The target was a bacterial SCP orthologue domain-containing protein.

Target sequence: MPARLQPADPAAVAAALAHDDRSRAELKLLVKHFLAVLSERAPGASVEVRVPPYAAAQVIPGVRHTRGTPPAVVELDATTWIDLATGRLAWSQAMAEGRVRASGERADLSPHLPLGDAPTTS

Starting minibinder sequence: MSEEELARRLYEIFVPYLERPGASAPELYLAQYFDEFVERYGLPAEVAARVFRRALRLLRRRFGGSPPNEVARRVYENFREDYGLN

A model of the two together, with the target as the first chain:
Amino acid sequence: MPARLQPADPAAVAAALAHDDRSRAELKLLVKHFLAVLSERAPGASVEVRVPPYAAAQVIPGVRHTRGTPPAVVELDATTWIDLATGRLAWSQAMAEGRVRASGERADLSPHLPLGDAPTTS
Amino acid sequence: MSEEELARRLYEIFVPYLERPGASAPELYLAQYFDEFVERYGLPAEVAARVFRRALRLLRRRFGGSPPNEVARRVYENFREDYGLN
């Protein structure tokens, strides 16, 4: 397995969040950063969050047996992930709008959101 | 270090992961292995792309036209798009 994602430099994160028209490199940085933050807050492997084409992480505590239950899967695009992570979009709203594909009962991320504090300035 | 040597090291990182049947989200995790490699060796994006392309030739010899080679090719294409490479 790849090394665990690490949160990005705070100044780089703030700069990327401040832009309205983010480059692909900025989207990748933000996606990986917030997956890393979630991994630190809720370490585990019961849920796999996939944000194609940029990154995935397994998160949230759960029991796995030797012959293992596969993780629940949450898949969403980068814009949706960043909006959820920063608190600009509620989990229930993202689900209602069809912006998240979630499988399995443990695929509810709402208890762990938001991950970042600063919405962009008002 | 030459781009050929870097490509062989990248190949050696990729093969054990790609040999695992049923790997979860293989394109996303292979991309993360590559990002770690690029950071470790401090590669500019253009150099990283050339090294990856060289590693794809080694992977094709190992896996032929099978799914592991297709996974690696898609990761390469996404990397080029992420950094605006032609």
């Amino acid at each position: 397995m790849p090394a665990r994602l690490q949160p990005a430099d705070p100044a780089a994160v703030a700069a990327a969040l401040a832009h309205d028209d983010r480059s692909r490199a900025e989207l990748k940085l933000l996606v990986k950063h917030f997956l890393a933050v979630l991994s630190e807050r809720a370490p585990g492997a019961s849920v796999e969050v996939r944000v194609p084409p940029y990154a995935a992480a397994q998160v949230i505590p759960g029991v796995r047996h030797t012959r293992g239950t596969p993780p629940a899967v949450v898949e969403l695009d980068a814009t949706t992930w960043i909006d959820l992570a920063t608190g600009r979009l509620a989990w229930s709203q993202a689900m209602a709008e069809g912006r998240v594909r979630a499988s399995g009962e443990r695929a509810d991320l709402s208890p762990h959101l938001p991950l970042g504090d600063a919405p962009t300035t008002s | 270090m030459s781009e050929e040597e870097l490509a062989r090291r990248l190949y050696e990182i990729f093969v054990p992961y790609l040999e695992r049947p049923g790997a979860s989200a293989p394109e996303l995790y292979l991309a993360q292995y590559f990002d770690e490699f690029v950071e470790r060796y401090g590669l500019p994006a253009e150099v990283a792309a050339r090294v990856f392309r060289r590693a794809l030739r080694l992977l094709r010899r190992r896996f032929g036209g099978s799914p592991p080679n297709e996974v690696a090719r898609r990761v390469y294409e996404n990397f080029r798009e992420d950094y605006g490479l032609n």

All complexes described here were computer models, and every binding outcome was a prediction drawn from them rather than a measurement.

## Step 1: D82N

Binder D82, in helix 4, formed a salt bridge with target K28. With the replacement D82N, the design ranked about the same, and the starting sequence remained the baseline. The neutral amide gave up the bridge and lay against target R24 instead. Either the bridge contributed little or the new contact made up for it.

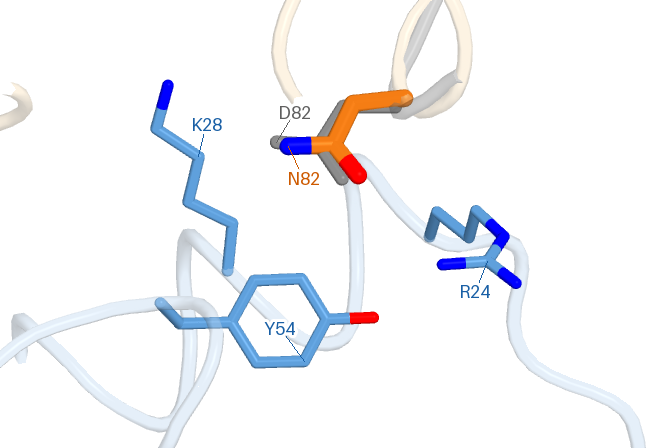
D82N near target R24, K28 and Y54, with the old side chain in gray, the new one in orange and target residues in blue. The close-ups each come from a single predicted structure, whose polar contacts are dashed; the text counts only contacts that most of the models share.

## Step 2: N78K

Binder N78, also in helix 4, only grazed target P53. N78K ranked far worse and was discarded. No reliable binding pose emerged. Lysine's length or its charge near target R24 may have been unwelcome, although the faint original contact gave little warning of such sensitivity.

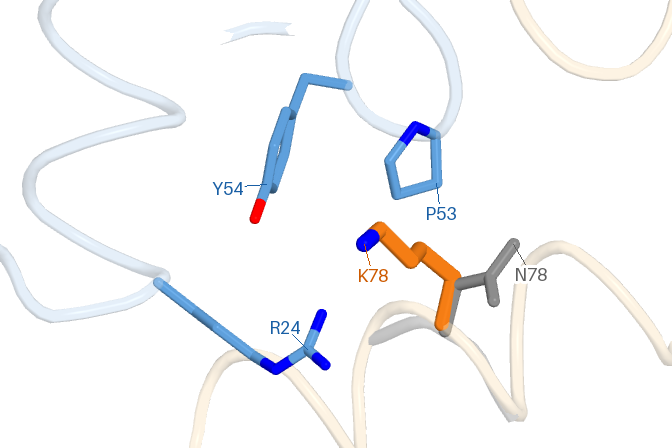
N78K laid onto the earlier design's pose, with target R24, P53 and Y54.

## Step 3: Y33M

In helix 2, binder Y33 rested against target M1 and P2 and hydrogen-bonded to the M1 backbone. The Y33M design ranked better and became the baseline. Methionine kept both packing partners without the hydrogen bond, and binder Y17 now reached M1 too. A flexible, nonpolar side chain probably fitted the target's N-terminus more easily than a rigid ring.

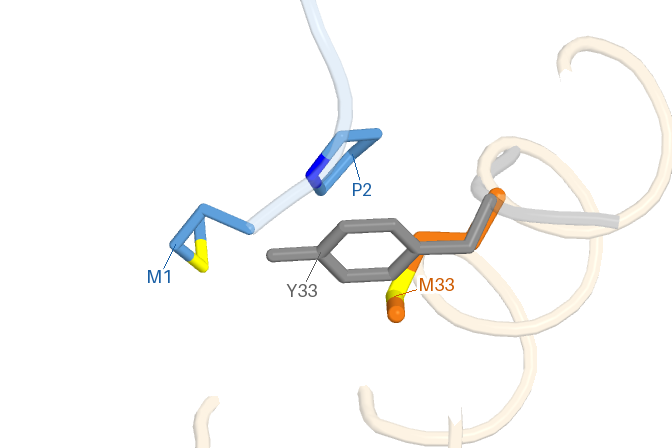
Y33M beside target M1 and P2.

## Step 4: L28E

Binder L28, in helix 2, nestled against target R50, P52, P53, A55 and A56. Replacing it with glutamate gave a design that ranked worse, so leucine stayed. E28 held the proline and alanine contacts but lost R50. Elsewhere, binder N78 settled against target P53, while binder Y83 left target A25. Placing a carboxylate on this largely nonpolar patch likely cost hydration without supplying a salt bridge in return.

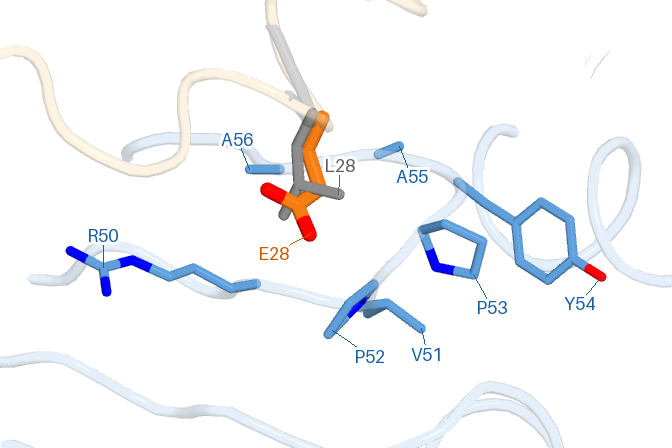
L28E against the target stretch from R50 to A56.

## Step 5: A31S

Binder A31, in helix 2, lay just within reach of target P53 and Y54. A31S left the ranking essentially unchanged and was not adopted. Serine brushed target K28 and Y54, suggesting that a small polar group was tolerated here. Binder Y17 lost its contact with target M1, apparently at little cost.

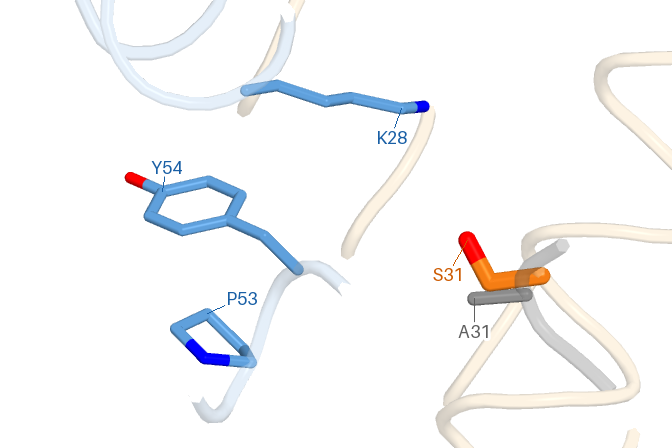
A31S near target K28, P53 and Y54.

## Step 6: Y29E/E81D

Binder Y29, in helix 2, contacted target P2, E48 and A56 and hydrogen-bonded to E48. Binder E81, in helix 4, lay along target R24 and formed a salt bridge with it. Together, Y29E/E81D ranked far worse than the baseline, which was retained. The model could not place the binder with confidence. Glutamate might have repelled target E48, and the shorter aspartate might have fallen short of R24, but the two effects could not be separated.

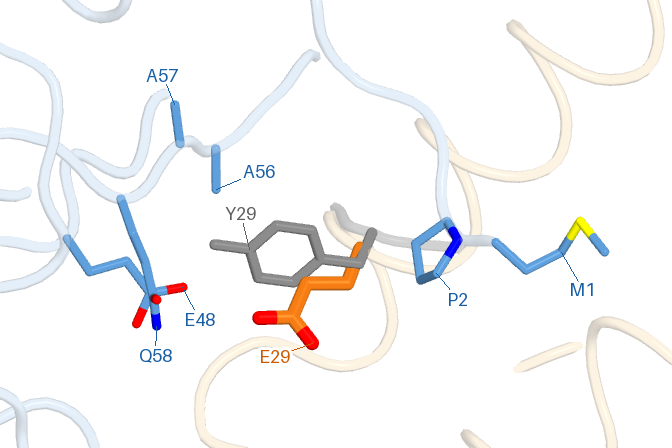
Y29E with target M1, P2, E48 and A56 to Q58.

## Step 7: L28T/Y29K

These replacements changed two binder neighbors: L28, on the target's proline and alanine patch, and Y29, which spanned target P2, E48 and A56. The pair ranked far worse and was dropped. No dependable pose was found. Although lysine could in principle pair with target E48, losing both the leucine and the aromatic ring probably removed too much nonpolar surface.

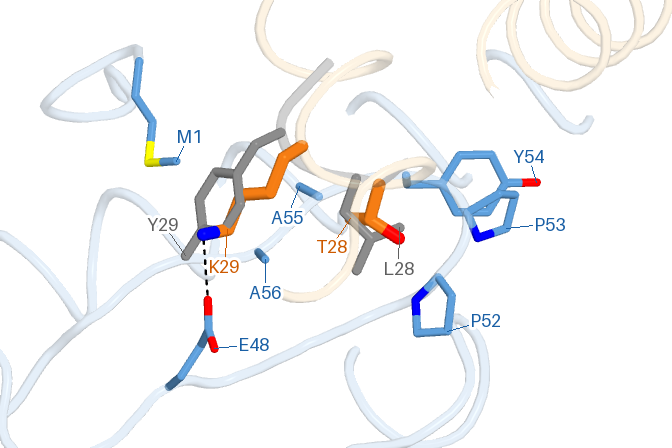
L28T/Y29K with target M1, E48 and P52 to A56.

## Step 8: L28V

Here binder L28 alone, with its contacts to target R50, P52, P53, A55 and A56, was replaced by valine. The design ranked far worse, leaving the baseline in place. Its pose was too uncertain to interpret. Hydrophobicity was evidently not enough: valine is shorter than leucine and branches at the beta carbon, which limits its reach and suits a helix less well. Glutamate, which had preserved a pose, has neither drawback.

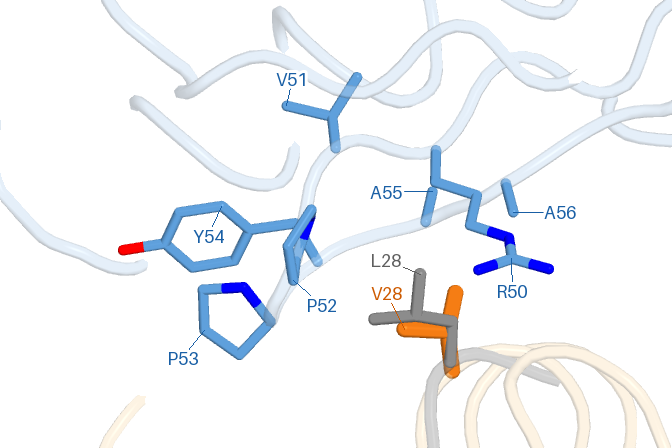
L28V against target R50 to A56.

## Step 9: Y41E/F79Y

Binder Y41, in helix 2, had no persistent target contact, and binder F79, in helix 4, only skimmed target K28. The combination Y41E/F79Y ranked better, and both replacements entered the baseline. E41 likewise made no lasting contact, and Y79 still only skimmed K28, so the contacts did not explain the gain. Added negative charge facing a basic target surface was one possibility, but neither replacement was tested alone.

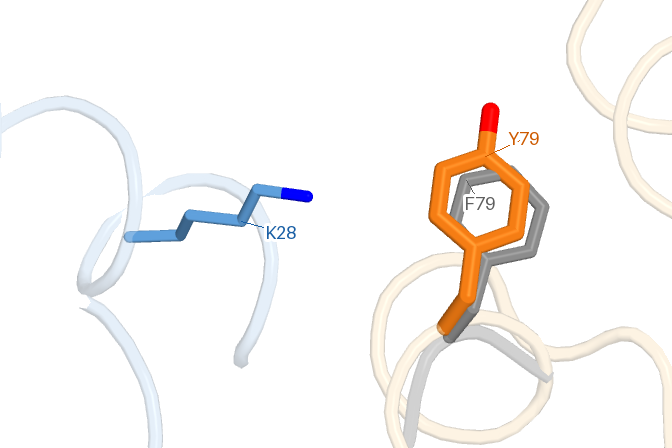
F79Y beside target K28.

## Step 10: Q32N/M33Y

In helix 2, binder Q32 touched target L5 and A55 and hydrogen-bonded to the A56 backbone, while binder M33 covered target M1 and P2. Q32N/M33Y ranked worse and was set aside. The shorter asparagine kept the hydrogen bond but lost both packing partners. Tyrosine retained M1 and P2, regained its bond to the M1 backbone and also touched target A3. Step 3 suggested that restoring tyrosine was a cost, and the lost reach at position 32 may have added to it.

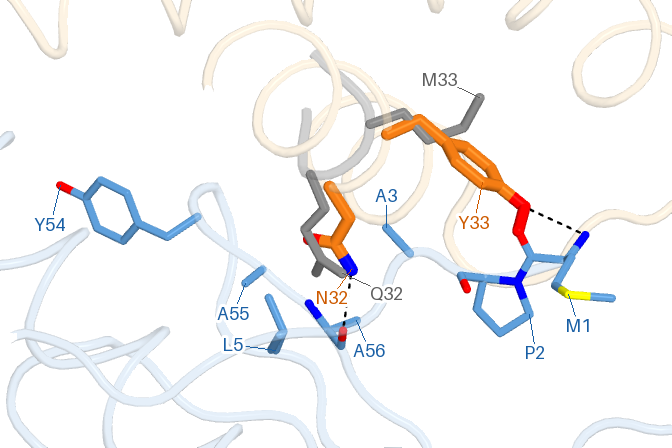
Q32N/M33Y with target M1 to A3, L5 and Y54 to A56.

## Step 11: L28W

Tryptophan was next substituted for binder L28, still seated on target R50, P52, P53, A55 and A56. This design ranked far worse and was not kept. Modeling yielded no convincing pose. The indole was probably too bulky. Taken with valine, it suggested that the patch required a particular size and shape.

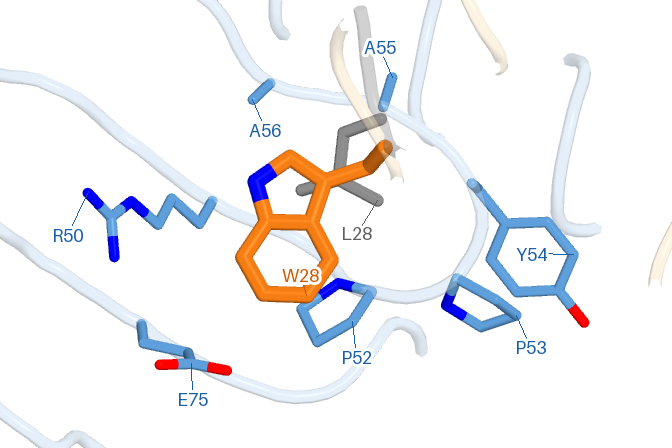
L28W with target R50, P52 to A56 and E75.

## Step 12: N78D

Binder N78, marginally in contact with target P53, was replaced by the similarly shaped aspartate. N78D ranked far worse, and asparagine was retained. D78 made only faint contact with target R24 and P53, and binder E81 no longer packed against R24. Since lysine had also fared badly, the position seemed to disfavor charge of either sign, perhaps because it was partly shielded from water.

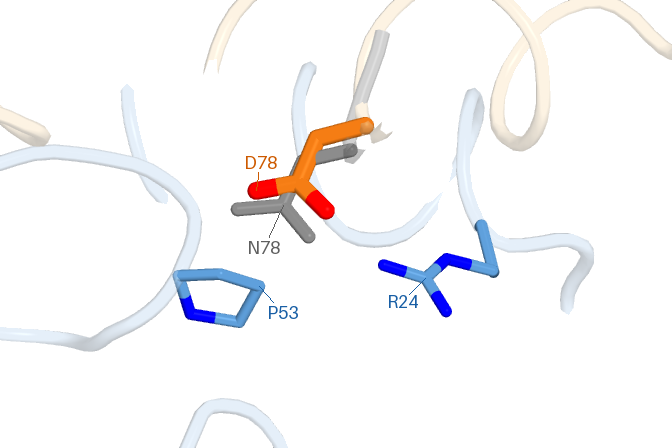
N78D near target R24 and P53.

## Step 13: L28I/Q32E

Binder L28 occupied the patch running from target R50 to A56, and binder Q32 adjoined it, touching target L5 and A55 and bonding to the A56 backbone. With L28I/Q32E the design ranked far worse, so the baseline stood. The binder had no well-defined placement. Isoleucine shares valine's beta branch, and glutamate lacks glutamine's hydrogen-bond donor, so either could have contributed.

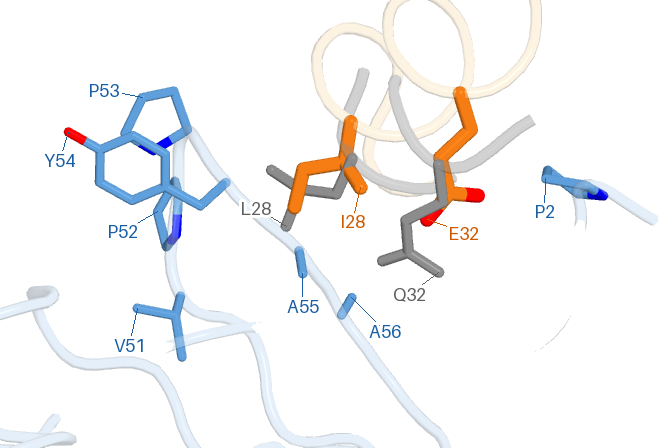
L28I/Q32E with target P2 and V51 to A56.

## Step 14: E36Q

Binder E36, in helix 2, leaned on target A3. The E36Q variant ranked better and was carried forward as the baseline. Glutamine kept that contact and hydrogen-bonded to the A3 backbone. Glutamate had made such a bond in the starting design, however, so the advantage more plausibly came from a neutral amide being easier to place against this loop.

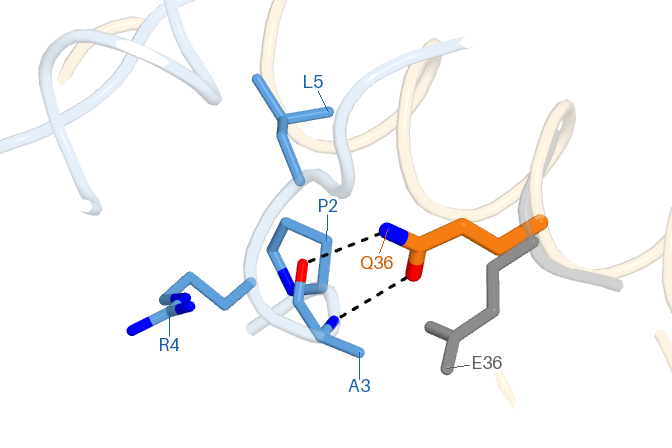
E36Q beside target P2, A3, R4 and L5.

## Step 15: S24D/Q32E

Binder S24, in a loop, hydrogen-bonded to target E48 and R50. Binder Q32 now touched target P2, L5 and A55 and still bonded to the A56 backbone. S24D/Q32E ranked level with the baseline and did not displace it. D24 lost both hydrogen bonds and merely brushed R50. E32 kept P2 and L5 but exchanged A55 and A56 for a salt bridge with target K32, which may have offset the losses. Its tolerance here pointed to L28I as the likelier cause in step 13, though the backgrounds differed.

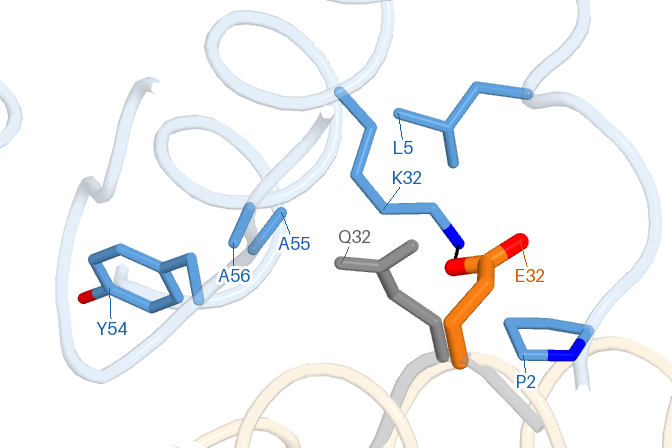
Q32E with target P2, L5, K32 and Y54 to A56.

## Step 16: Q36E/V71I

Binder Q36 lay against target A3 and bonded to its backbone, whereas binder V71, in helix 4, made no consistent target contact. The two replacements together ranked worse, and neither was kept. E36 preserved both interactions with A3, I71 stayed off the interface, and binder Y29 lost a contact it had acquired with target M1. The result fitted the preference for neutrality seen in step 14, although V71I could have played a part.

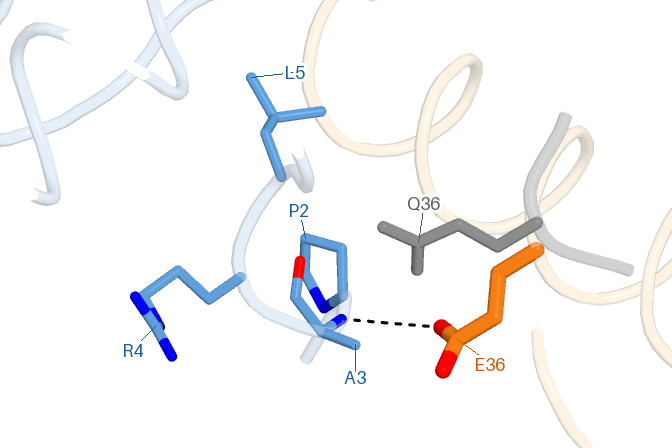
Q36E beside target P2 to L5.

## Step 17: Y29P/Q36M

Binder Y29 contacted target M1, P2, E48 and A56 and hydrogen-bonded to E48, while binder Q36 engaged target A3. Y29P/Q36M ranked far worse and was abandoned. No trustworthy pose was obtained. Proline removed the aromatic ring and may have distorted helix 2, and methionine could not reproduce the amide's hydrogen bond. Their separate costs remained unknown.

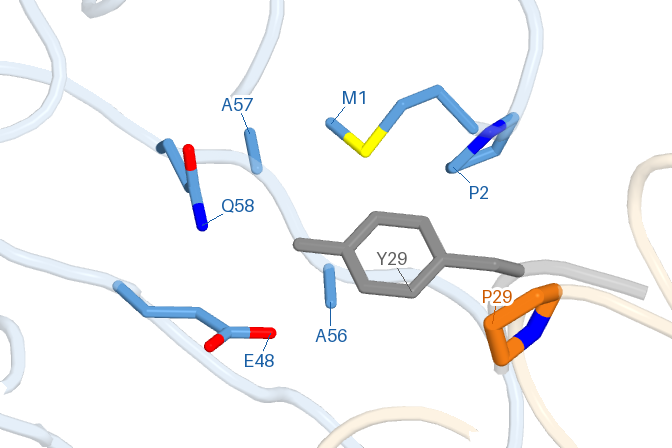
Y29P with target M1, P2, E48 and A56 to Q58.

## What the predictions favored

The best design was the baseline from step 14, carrying Y33M/E36Q/Y41E/F79Y. It ranked far better than the starting design, and its interface was predicted with confidence.

Final minibinder sequence: MSEEELARRLYEIFVPYLERPGASAPELYLAQMFDQFVEREGLPAEVAARVFRRALRLLRRRFGGSPPNEVARRVYENYREDYGLN

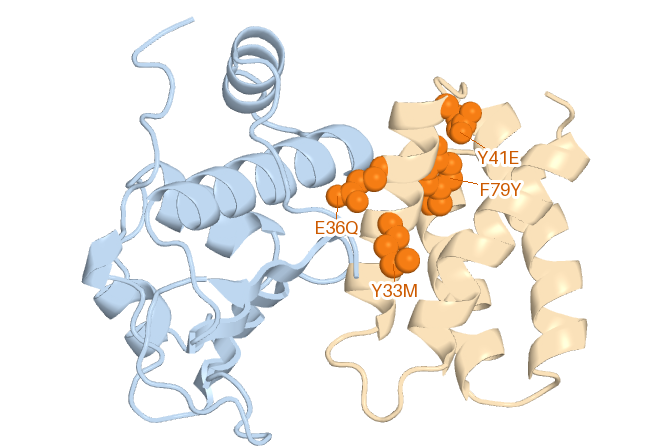
The final complex, with the target in pale blue, the binder in pale orange and side chains that differ from the start as orange spheres.

Binder helix 2 carried most of the modeled interface. The predictions favored leucine at position 28, fitted to target R50, P52, P53, A55 and A56. They also supported keeping Y29 between the target's N-terminus and E48, although it was only ever replaced alongside another residue. Along that N-terminus they preferred flexible, nonpolar methionine at binder position 33 and neutral glutamine at 36. Position 32 appeared to need the reach of glutamine or glutamate.

Around this core, binder S24 supplied hydrogen bonds to target E48 and R50, and the acidic binder residues D35, E81 and D82 paired with the basic face formed by target R24, K28 and K32. Binder positions 31 and 82 accepted conservative polar replacements, and E41 and Y79 were favored as a pair.

The predictions argued for avoiding charged, beta-branched or bulky side chains at binder position 28, the loss of tyrosine at 29, and either charge at 78, where neutral asparagine was preferred despite its slight contact with the target.